The target is the DUF4326 domain-containing protein, and the binder is a nanobody; both are numbered sequentially along the chains shown.

Target sequence: METTVVRLRRQGGKVVQDCDVYIGRRCNMGGWNLPESKWANPFKIGTDGTRDEVIQKYYNHIVSKPELISSLHELRGKRLGCWCKPNPCHGDILLYILQQYSNTQS
Starting binder sequence: QVQLVESGGGLVQAGGSLRLSCAASRSDTKIFFQGWYRQAPGKQRELVADISLIKHTFYADSVKGRFTIARDNAKNTAYLQMNSLKPEDTAVYYCNAFILGRGLTPLWGQGTQVTVSS

Predicted structure:
């Protein structure tokens, strides 16, 4: 099963798109009760730079932390839940990092 | 549709050099990450080097100091200069790119053989 990034959604009070691993910031709105993920992106476009610079900063943030690198296996084959799709986001960076460290073609 | 066009492989004696190129077929495609993986017979494909759109680089330990990656963003082309080649560098080298669109979409080249003789 390939790792994917999905946008969490509720419709009519029901979850219509869930995830296996939440990768976002704390969310207590819209019927959600999601604690902050260790995979959350601490950088913001504008404040922390352009979109390209924020992407690079998030990449550097993850790969500079041995505890996060050692936890990458938790993401493999999972639906990674965020709010950003269809726009590019930190979930896409995690997919790249998984490829970089697993050295697998999938 | 975007394709990666690879060139520069071949046969070289140990201690020699080769330069690989990887050009995207469209210059208007935004490639965020671009690099090379390699696969020797009986081994898993491994990262060799990559470079981001803002020129941040990463190298596998086995190639640090010998290989240099660079990119020309105007041409959507990456280059891998491979110096001081060793027989253990023998592999098929695959260009890899991640295209920024509605996400980061991976794209692979067809691979090029690099053979280093003793």
């Amino acid at each position: 099963m390939e790792t994917t990034v999905v946008r969490l959604r509720r419709q009519g009070g029901k979850v219509v798109q869930d995830c296996d691993v939440y990768i976002g910031r704390r969310c207590n709105m819209g019927g959600w009760n999601l604690p902050e993920s260790k995979w959350a992106n601490p950088f913001k476009i504008g404040t922390d730079g352009t979109r390209d610079e924020v992407i690079q900063k998030y990449y550097n943030h993850i790969v500079s932390k041995p505890e996060l690198i050692s936890s990458l296996h938790e993401l493999r084959g999972k639906r990674l839940g965020c709010w950003c799709k269809p726009n590019p986001c930190h979930g896409d960076i995690l997919l790249y990092i998984l490829q970089q460290y697993s050295n697998t073609q999938s | 549709q975007v394709q990666l066009v690879e060139s520069g492989g071949g046969l070289v004696q140990a201690g020699g050099s080769l330069r690989l190129s990887c050009a995207a077929s469209r210059s208007d495609t935004k490639i965020f990450f671009q690099g090379w993986y390699r696969q020797a017979p009986g081994k898993q494909r491994e990262l060799v080097a990559d470079i981001s759109l803002i020129k941040h680089t990463f190298y596998a330990d086995s190639v640090k100091g010998r290989f240099t990656i660079a990119r020309d963003n105007a041409k959507n082309t990456a280059y891998l200069q491979m110096n001081s080649l060793k027989p253990e560098d023998t592999a098929v080298y695959y260009c890899n790119a991640f295209i920024l669109g509605r996400g980061l979409t991976p794209l692979w080249g067809q691979g090029t053989q690099v053979t280093v003789s003793s």

Everything that follows is computed rather than measured: models generate the structures, and the effects on binding are predicted by scoring those modelled interfaces.

The first step tests F33Y in the binder's first CDR loop. Phe33 lies against two aromatic residues of the target, Tyr59 and Tyr96. The mutation keeps the ring and adds a hydroxyl group. It is predicted to be strongly damaging, so Phe33 stays. The model does not settle on a trustworthy placement for the variant, so no new contacts can be read. A plausible reason is that the added polar group is poorly accommodated where a plain ring sat between aromatic neighbours.

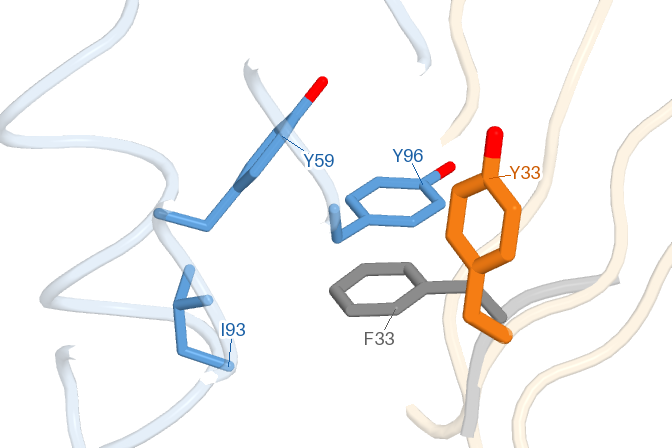
Close-up of F33Y laid onto the earlier design's pose, with the old side chain gray, the new one orange and the target's Tyr59, Ile93 and Tyr96 blue. These views use one predicted model apiece and draw its polar contacts as dashes; the text goes by what most predictions agree on, which may be fewer bonds.

Next comes D50M, in the second CDR loop. The binder's Asp50 hydrogen-bonds to the target's Tyr96 and Gln100, and methionine gives up both the charge and that hydrogen bonding. Predicted binding is essentially unchanged, and the best design so far keeps Asp50. In the model Met50 rests on the target's Tyr59 instead, while the whole pose shifts and the binder's Tyr37 and Asn96 lose their hydrogen bonds to Gln99. New nonpolar contact may be offsetting the lost polar ones.

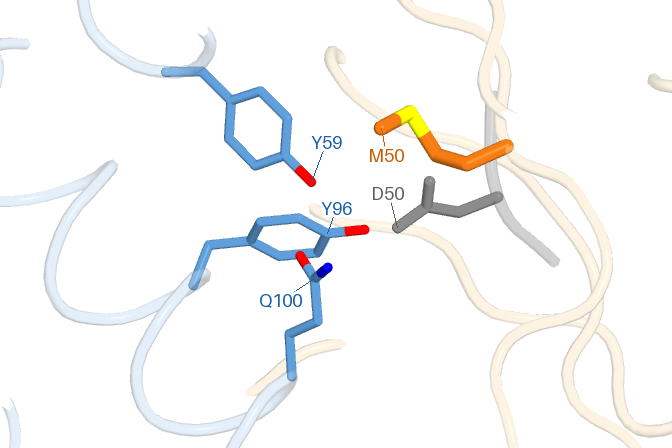
Close-up of D50M, with the target's Tyr59, Tyr96 and Gln100.

Two residues further along the same loop, Ser52 hydrogen-bonds to the target's Gln56. The mutation S52G removes its side chain altogether. This variant ranks lower, and serine is retained. Its interface is not modelled reliably, but glycine has no side chain with which to replace the hydrogen bond, which probably accounts for at least part of the loss.

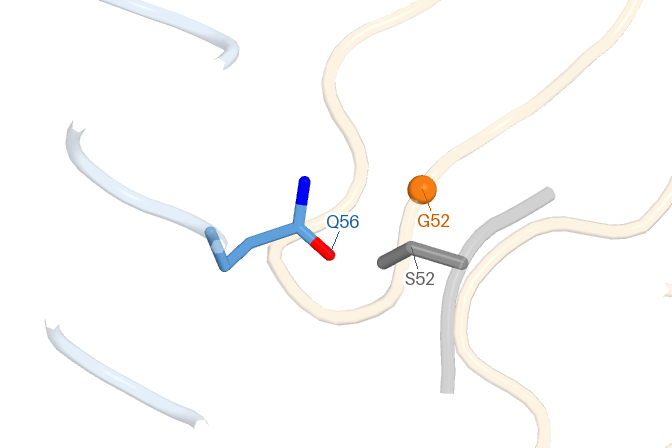
Close-up of S52G, with the target's Gln56.

The following step returns to position 50 with D50E, which keeps the negative charge and lengthens the side chain. Asp50 still has its hydrogen bonds to the target's Tyr96 and Gln100 to defend. The mutation is predicted to be tolerated, with no real gain, so it is not carried forward. Glu50 keeps both partners and adds a hydrogen bond to Tyr59, yet the pose shifts and Tyr37 of the binder lets go of the target's Gln99. The local gain may be cancelled by that loss elsewhere.

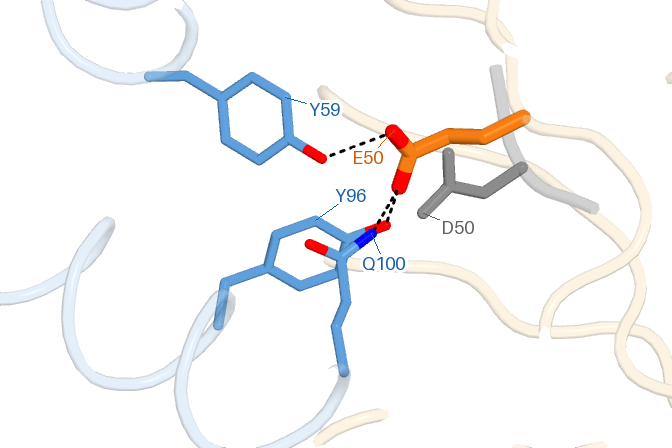
Close-up of D50E, with the target's Tyr59, Tyr96 and Gln100.

Now three mutations arrive together: S52I, R102N and L104V. Ser52 provides the hydrogen bond to the target's Gln56; Arg102, in the third CDR loop, only grazes Pro86, Asn87 and Pro88; Leu104, in the same loop, sits against Asp92 and Ile93. The combination is expected to be a much weaker binder, and all three are dropped. No dependable pose emerges. Isoleucine cannot make the side-chain hydrogen bond that serine made, and valine is smaller than leucine, but the step cannot tell us how the damage is divided.

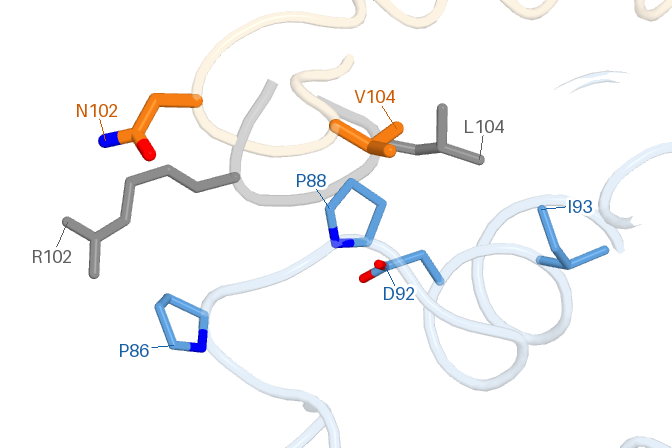
Close-up of R102N and L104V laid onto the earlier design's pose, with the target's Pro86, Pro88, Asp92 and Ile93.

Back in the first CDR loop, F32L replaces an aromatic ring with a smaller, branched side chain. Phe32 covers the target's Asp52 and Ile55. The variant ranks far lower, and Phe32 remains. The contacts of Leu32 cannot be read with confidence. Leucine is still hydrophobic, so the likelier loss is the breadth of the flat ring.

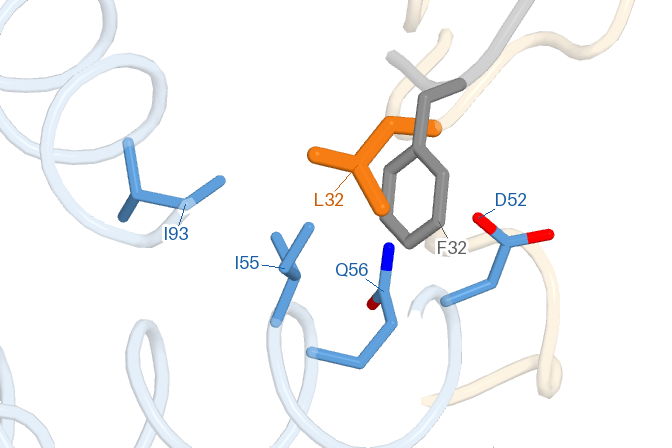
Close-up of F32L, with the target's Asp52, Ile55, Gln56 and Ile93.

A natural companion is F32W, which enlarges the ring at the same position, again in place of Phe32's contacts with Asp52 and Ile55. Here predicted binding is about the same, and the best design so far does not change. Trp32 holds both old contacts and reaches Gln56 of the target as well, though the pose shifts and contacts in the third CDR loop are reshuffled. Taken with the previous step, this suggests that position 32 wants an aromatic side chain and has some room for a larger one.

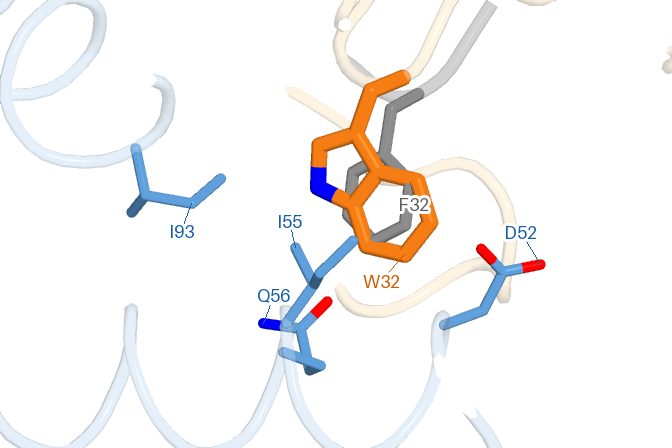
Close-up of F32W, with the target's Asp52, Ile55, Gln56 and Ile93.

H56W also introduces a tryptophan, this time in the second CDR loop, where the binder's His56 touches the target's Gln56. The variant ranks level with its parent and is not adopted. Trp56 keeps the contact with Gln56 and adds Asn60, but in the shifted pose the binder's Leu104 loses Asp92 and Ile93. More surface at one position seems to be paid for at another.

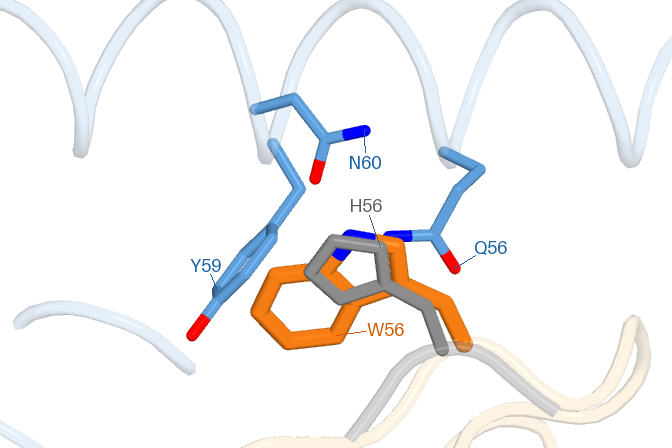
Close-up of H56W, with the target's Gln56, Tyr59 and Asn60.

Ser52 is tested again with S52D, which swaps a neutral polar side chain for a charged one. The contact at stake is still the hydrogen bond to the target's Gln56. The mutation is predicted to impair binding severely, so serine stays. No reliable pose is available. Aspartate can hydrogen-bond too, so polarity alone is evidently not enough; its negative charge may be unwelcome near a stretch of the target that carries Asp52 and Glu53.

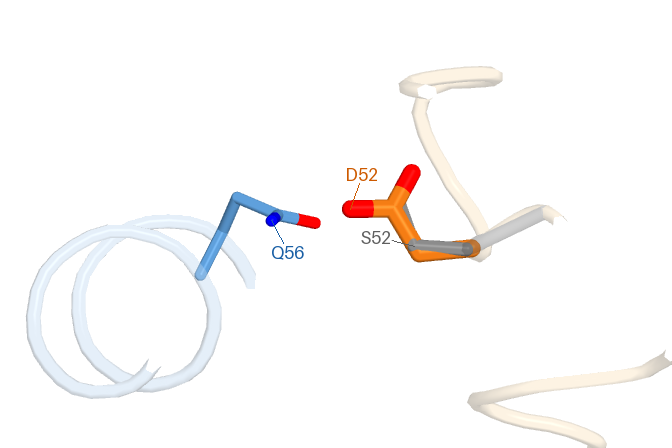
Close-up of S52D laid onto the earlier design's pose, with the target's Gln56.

With D50W, position 50 receives the bulkiest side chain of all in place of the aspartate that hydrogen-bonds to the target's Tyr96 and Gln100. This variant falls far down the ranking and is discarded. The model offers no trustworthy arrangement. Since methionine and glutamate are both tolerated here, the loss of aspartate itself is a poor explanation, and the sheer size of tryptophan is a better one.

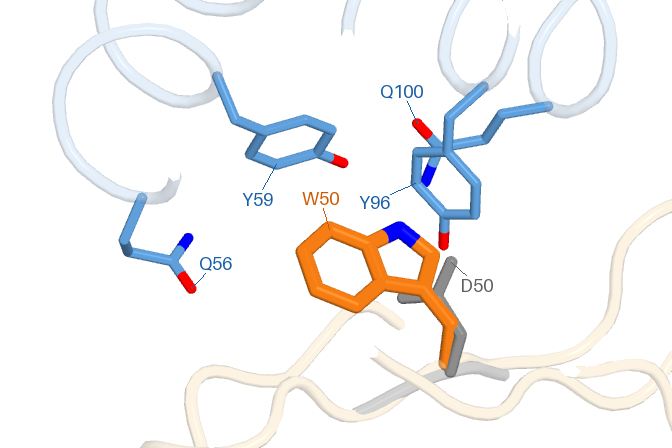
Close-up of D50W laid onto the earlier design's pose, with the target's Gln56, Tyr59, Tyr96 and Gln100.

F33L asks whether position 33 needs a ring at all, or only something hydrophobic to meet the target's Tyr59 and Tyr96. The answer is a much weaker predicted binder, and Phe33 is kept. Again the new contacts are uncertain. Leucine cannot offer an aromatic face to the two tyrosines, which fits the result; together with F33Y, it points to phenylalanine specifically.

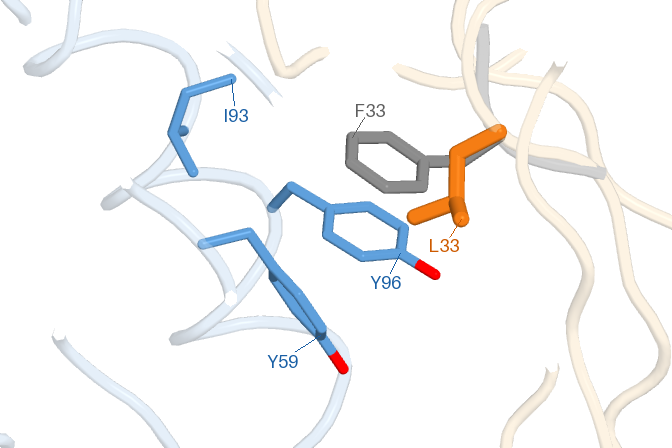
Close-up of F33L laid onto the earlier design's pose, with the target's Tyr59, Ile93 and Tyr96.

In the third CDR loop, G101F puts a large ring where Gly101 makes only marginal contact with the target's Pro88. The mutation is predicted to be highly damaging, and glycine remains. No confident structure shows why. Going from the smallest residue to a bulky one may simply ask for space that the loop or the interface does not have.

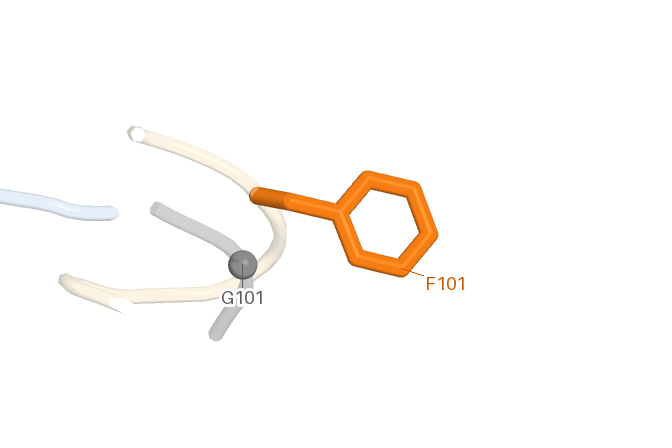
Close-up of G101F, where no target residue is close enough to be drawn.

Another triple follows: I54Y in the second CDR loop, with F98L and L104F in the third. Ile54 touches the target's Gln56, Phe98 touches Tyr96 and Gln99, and Leu104 touches Asp92 and Ile93. Together they are predicted to be advantageous, and all three enter the best design so far. Tyr54 now spans Asp52, Glu53 and Gln56; Leu98 keeps Tyr96 but loses Gln99; Phe104 meets Leu95 and Tyr96. The broader reach of Tyr54 is an attractive explanation, but no single mutation can be given the credit.

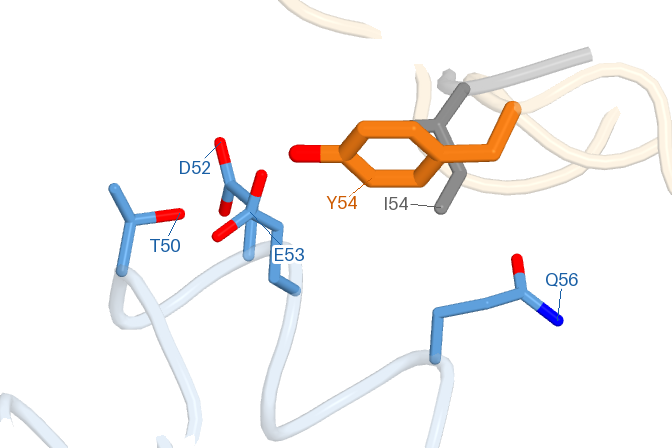
Close-up of I54Y, with the target's Thr50, Asp52, Glu53 and Gln56.

On this new background, P106N changes a residue near the end of the third CDR loop. Pro106 makes only slight contact with the target's Gln99. The variant ranks higher, and Asn106 is carried forward. It now hydrogen-bonds to Gln99, a sensible pairing of two polar side chains. Phe104 also gains Ile55, although the binder's Lys30 ends up near the target's like-charged Arg51.

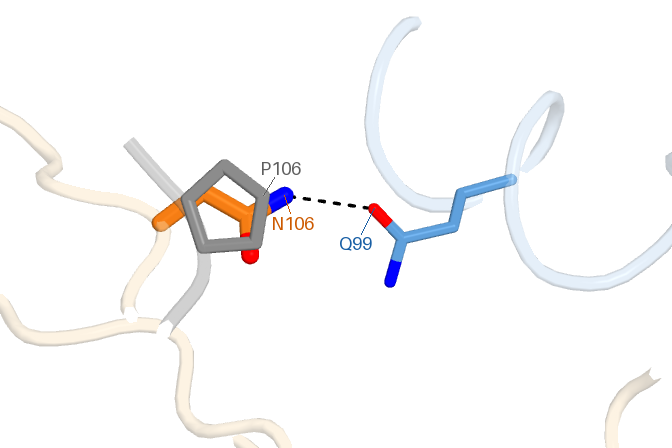
Close-up of P106N, with the target's Gln99.

The next step combines F33V, Y54K and F104W. Phe33 contacts the target's Tyr59 and Tyr96; Tyr54 covers Asp52, Glu53 and Gln56 and hydrogen-bonds to the backbone of Glu53; Phe104 lies on Ile55, Pro88, Asp92 and Ile93. The trio is expected to be a far weaker binder, and none of it is kept. Val33 still touches both tyrosines, and Lys54 forms a salt bridge with Glu53, but Trp104 retains only Asp92. One new salt bridge evidently does not rescue the set, in which two aromatic side chains are lost and a third is poorly placed. Their separate shares are unknown.

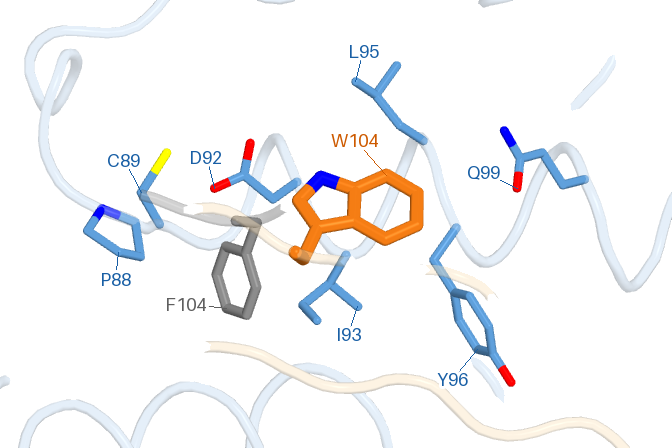
Close-up of F104W, with the target's Pro88, Cys89, Asp92, Ile93, Leu95, Tyr96 and Gln99.

N106S then probes the recently introduced asparagine and its hydrogen bond to the target's Gln99. The shorter serine ranks lower, so Asn106 stays. Ser106 scarcely reaches Gln99 and the hydrogen bond is gone. Both residues are polar, so the difference probably lies in length.

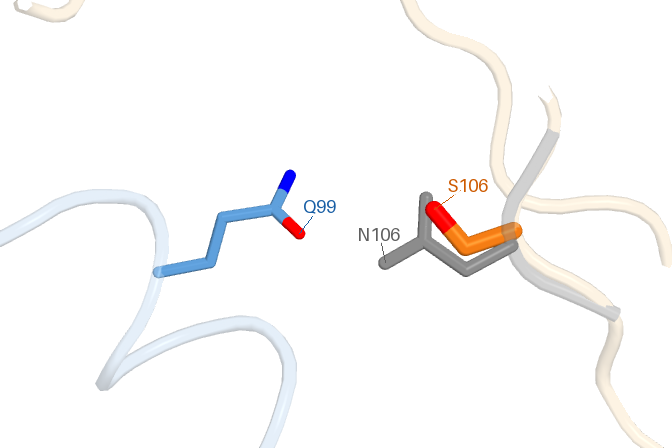
Close-up of N106S, with the target's Gln99.

L53K turns to the second CDR loop, where Leu53 has only a glancing contact with the target's Asp52. Predicted binding is improved, and Lys53 joins the best design so far. It forms a salt bridge with Asp52, a good match of opposite charges. The binder's Lys30 gives up its own salt bridge to the same residue, but it also moves out of the neighbourhood of Arg51.

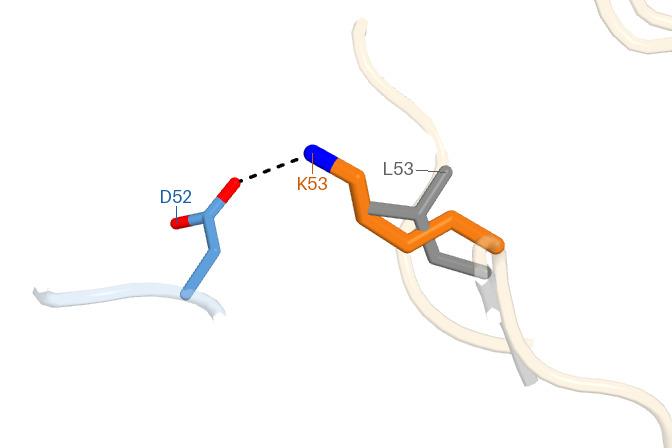
Close-up of L53K, with the target's Asp52.

Three mutations come next: S52T, Y54S and G103R. Ser52 holds its hydrogen bond to the target's Gln56, Tyr54 covers Asp52, Glu53 and Gln56, and Gly103 lightly brushes Pro88. The combination ranks lower and is rejected. Thr52 touches Gln56 and Tyr59 without the hydrogen bond, Ser54 is left with a faint contact to Gln56, and Arg103 adds little. Shrinking Tyr54 removes much surface, which may contribute, but the mutations are not separated here.

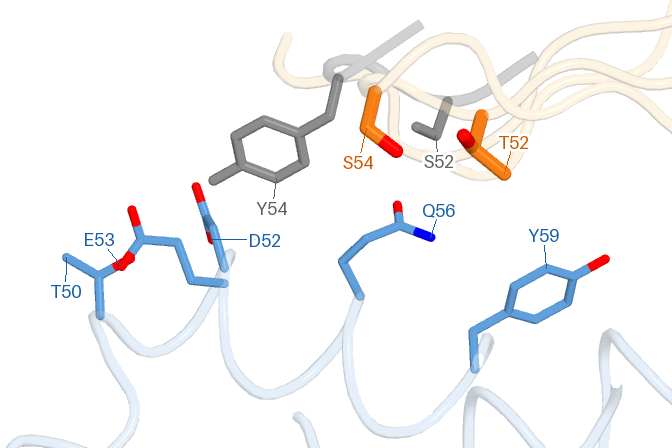
Close-up of S52T and Y54S, with the target's Thr50, Asp52, Glu53, Gln56 and Tyr59.

S52T on its own does separate one of them, again replacing the serine that hydrogen-bonds to the target's Gln56. It too is predicted to impair binding, and Ser52 is retained. Thr52 keeps the hydrogen bond and even adds packing against Gln56, so the listed contacts do not explain the drop. Still, this mutation alone is enough to lower the ranking.

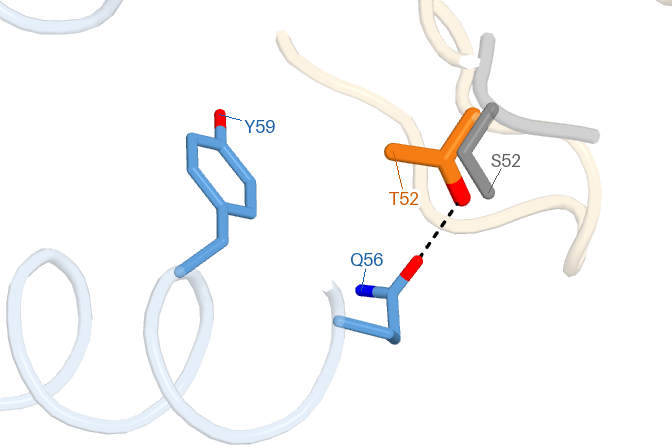
Close-up of S52T, with the target's Gln56 and Tyr59.

The overall best is therefore the design reached with L53K. It carries I54Y, F98L, L104F, P106N and L53K, and is predicted to bind far better than the starting nanobody.

Final binder sequence: QVQLVESGGGLVQAGGSLRLSCAASRSDTKIFFQGWYRQAPGKQRELVADISKYKHTFYADSVKGRFTIARDNAKNTAYLQMNSLKPEDTAVYYCNALILGRGFTNLWGQGTQVTVSS

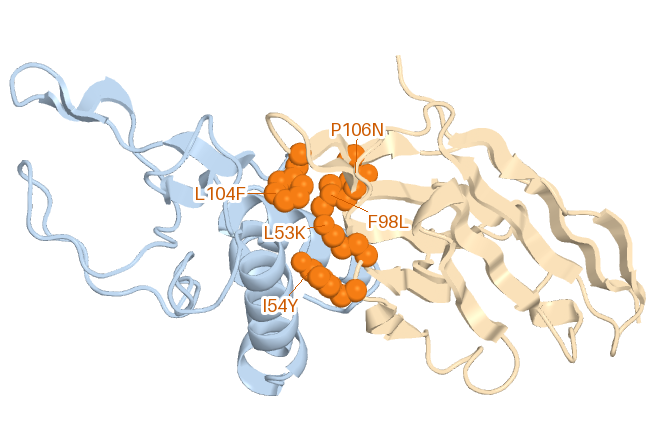
The whole final complex, with the target pale blue, the binder pale orange and the side chains that differ from the start shown as orange spheres.

What does this target want from a binder? The predictions favor aromatic side chains in the first CDR loop. Position 33 faces Tyr59 and Tyr96 and favors phenylalanine itself: tyrosine and leucine both fail there, and valine fails in company. Position 32, over Asp52 and Ile55, accepts phenylalanine or tryptophan but not leucine.

In the second CDR loop, position 52 favors a small, neutral serine that hydrogen-bonds to Gln56; glycine, aspartate and even threonine rank lower. Position 53 benefits from a positive charge facing Asp52. Position 54 carries a broad tyrosine in the best design, though its value is seen only in combinations. Position 50 is more forgiving, accepting aspartate, glutamate or methionine, but not tryptophan.

In the third CDR loop, position 106 favors asparagine, long enough and polar enough to hydrogen-bond to Gln99. Phenylalanine at 104 and leucine at 98 belong to a successful set, so their individual worth remains open. Position 101 is best left as glycine.

The things to avoid are extra bulk at positions 50 and 101, a negative charge at position 52, and the loss of the aromatic ring at 32 or 33. More contact at one position is no guarantee of a better design, because a shifted pose can lose as much elsewhere.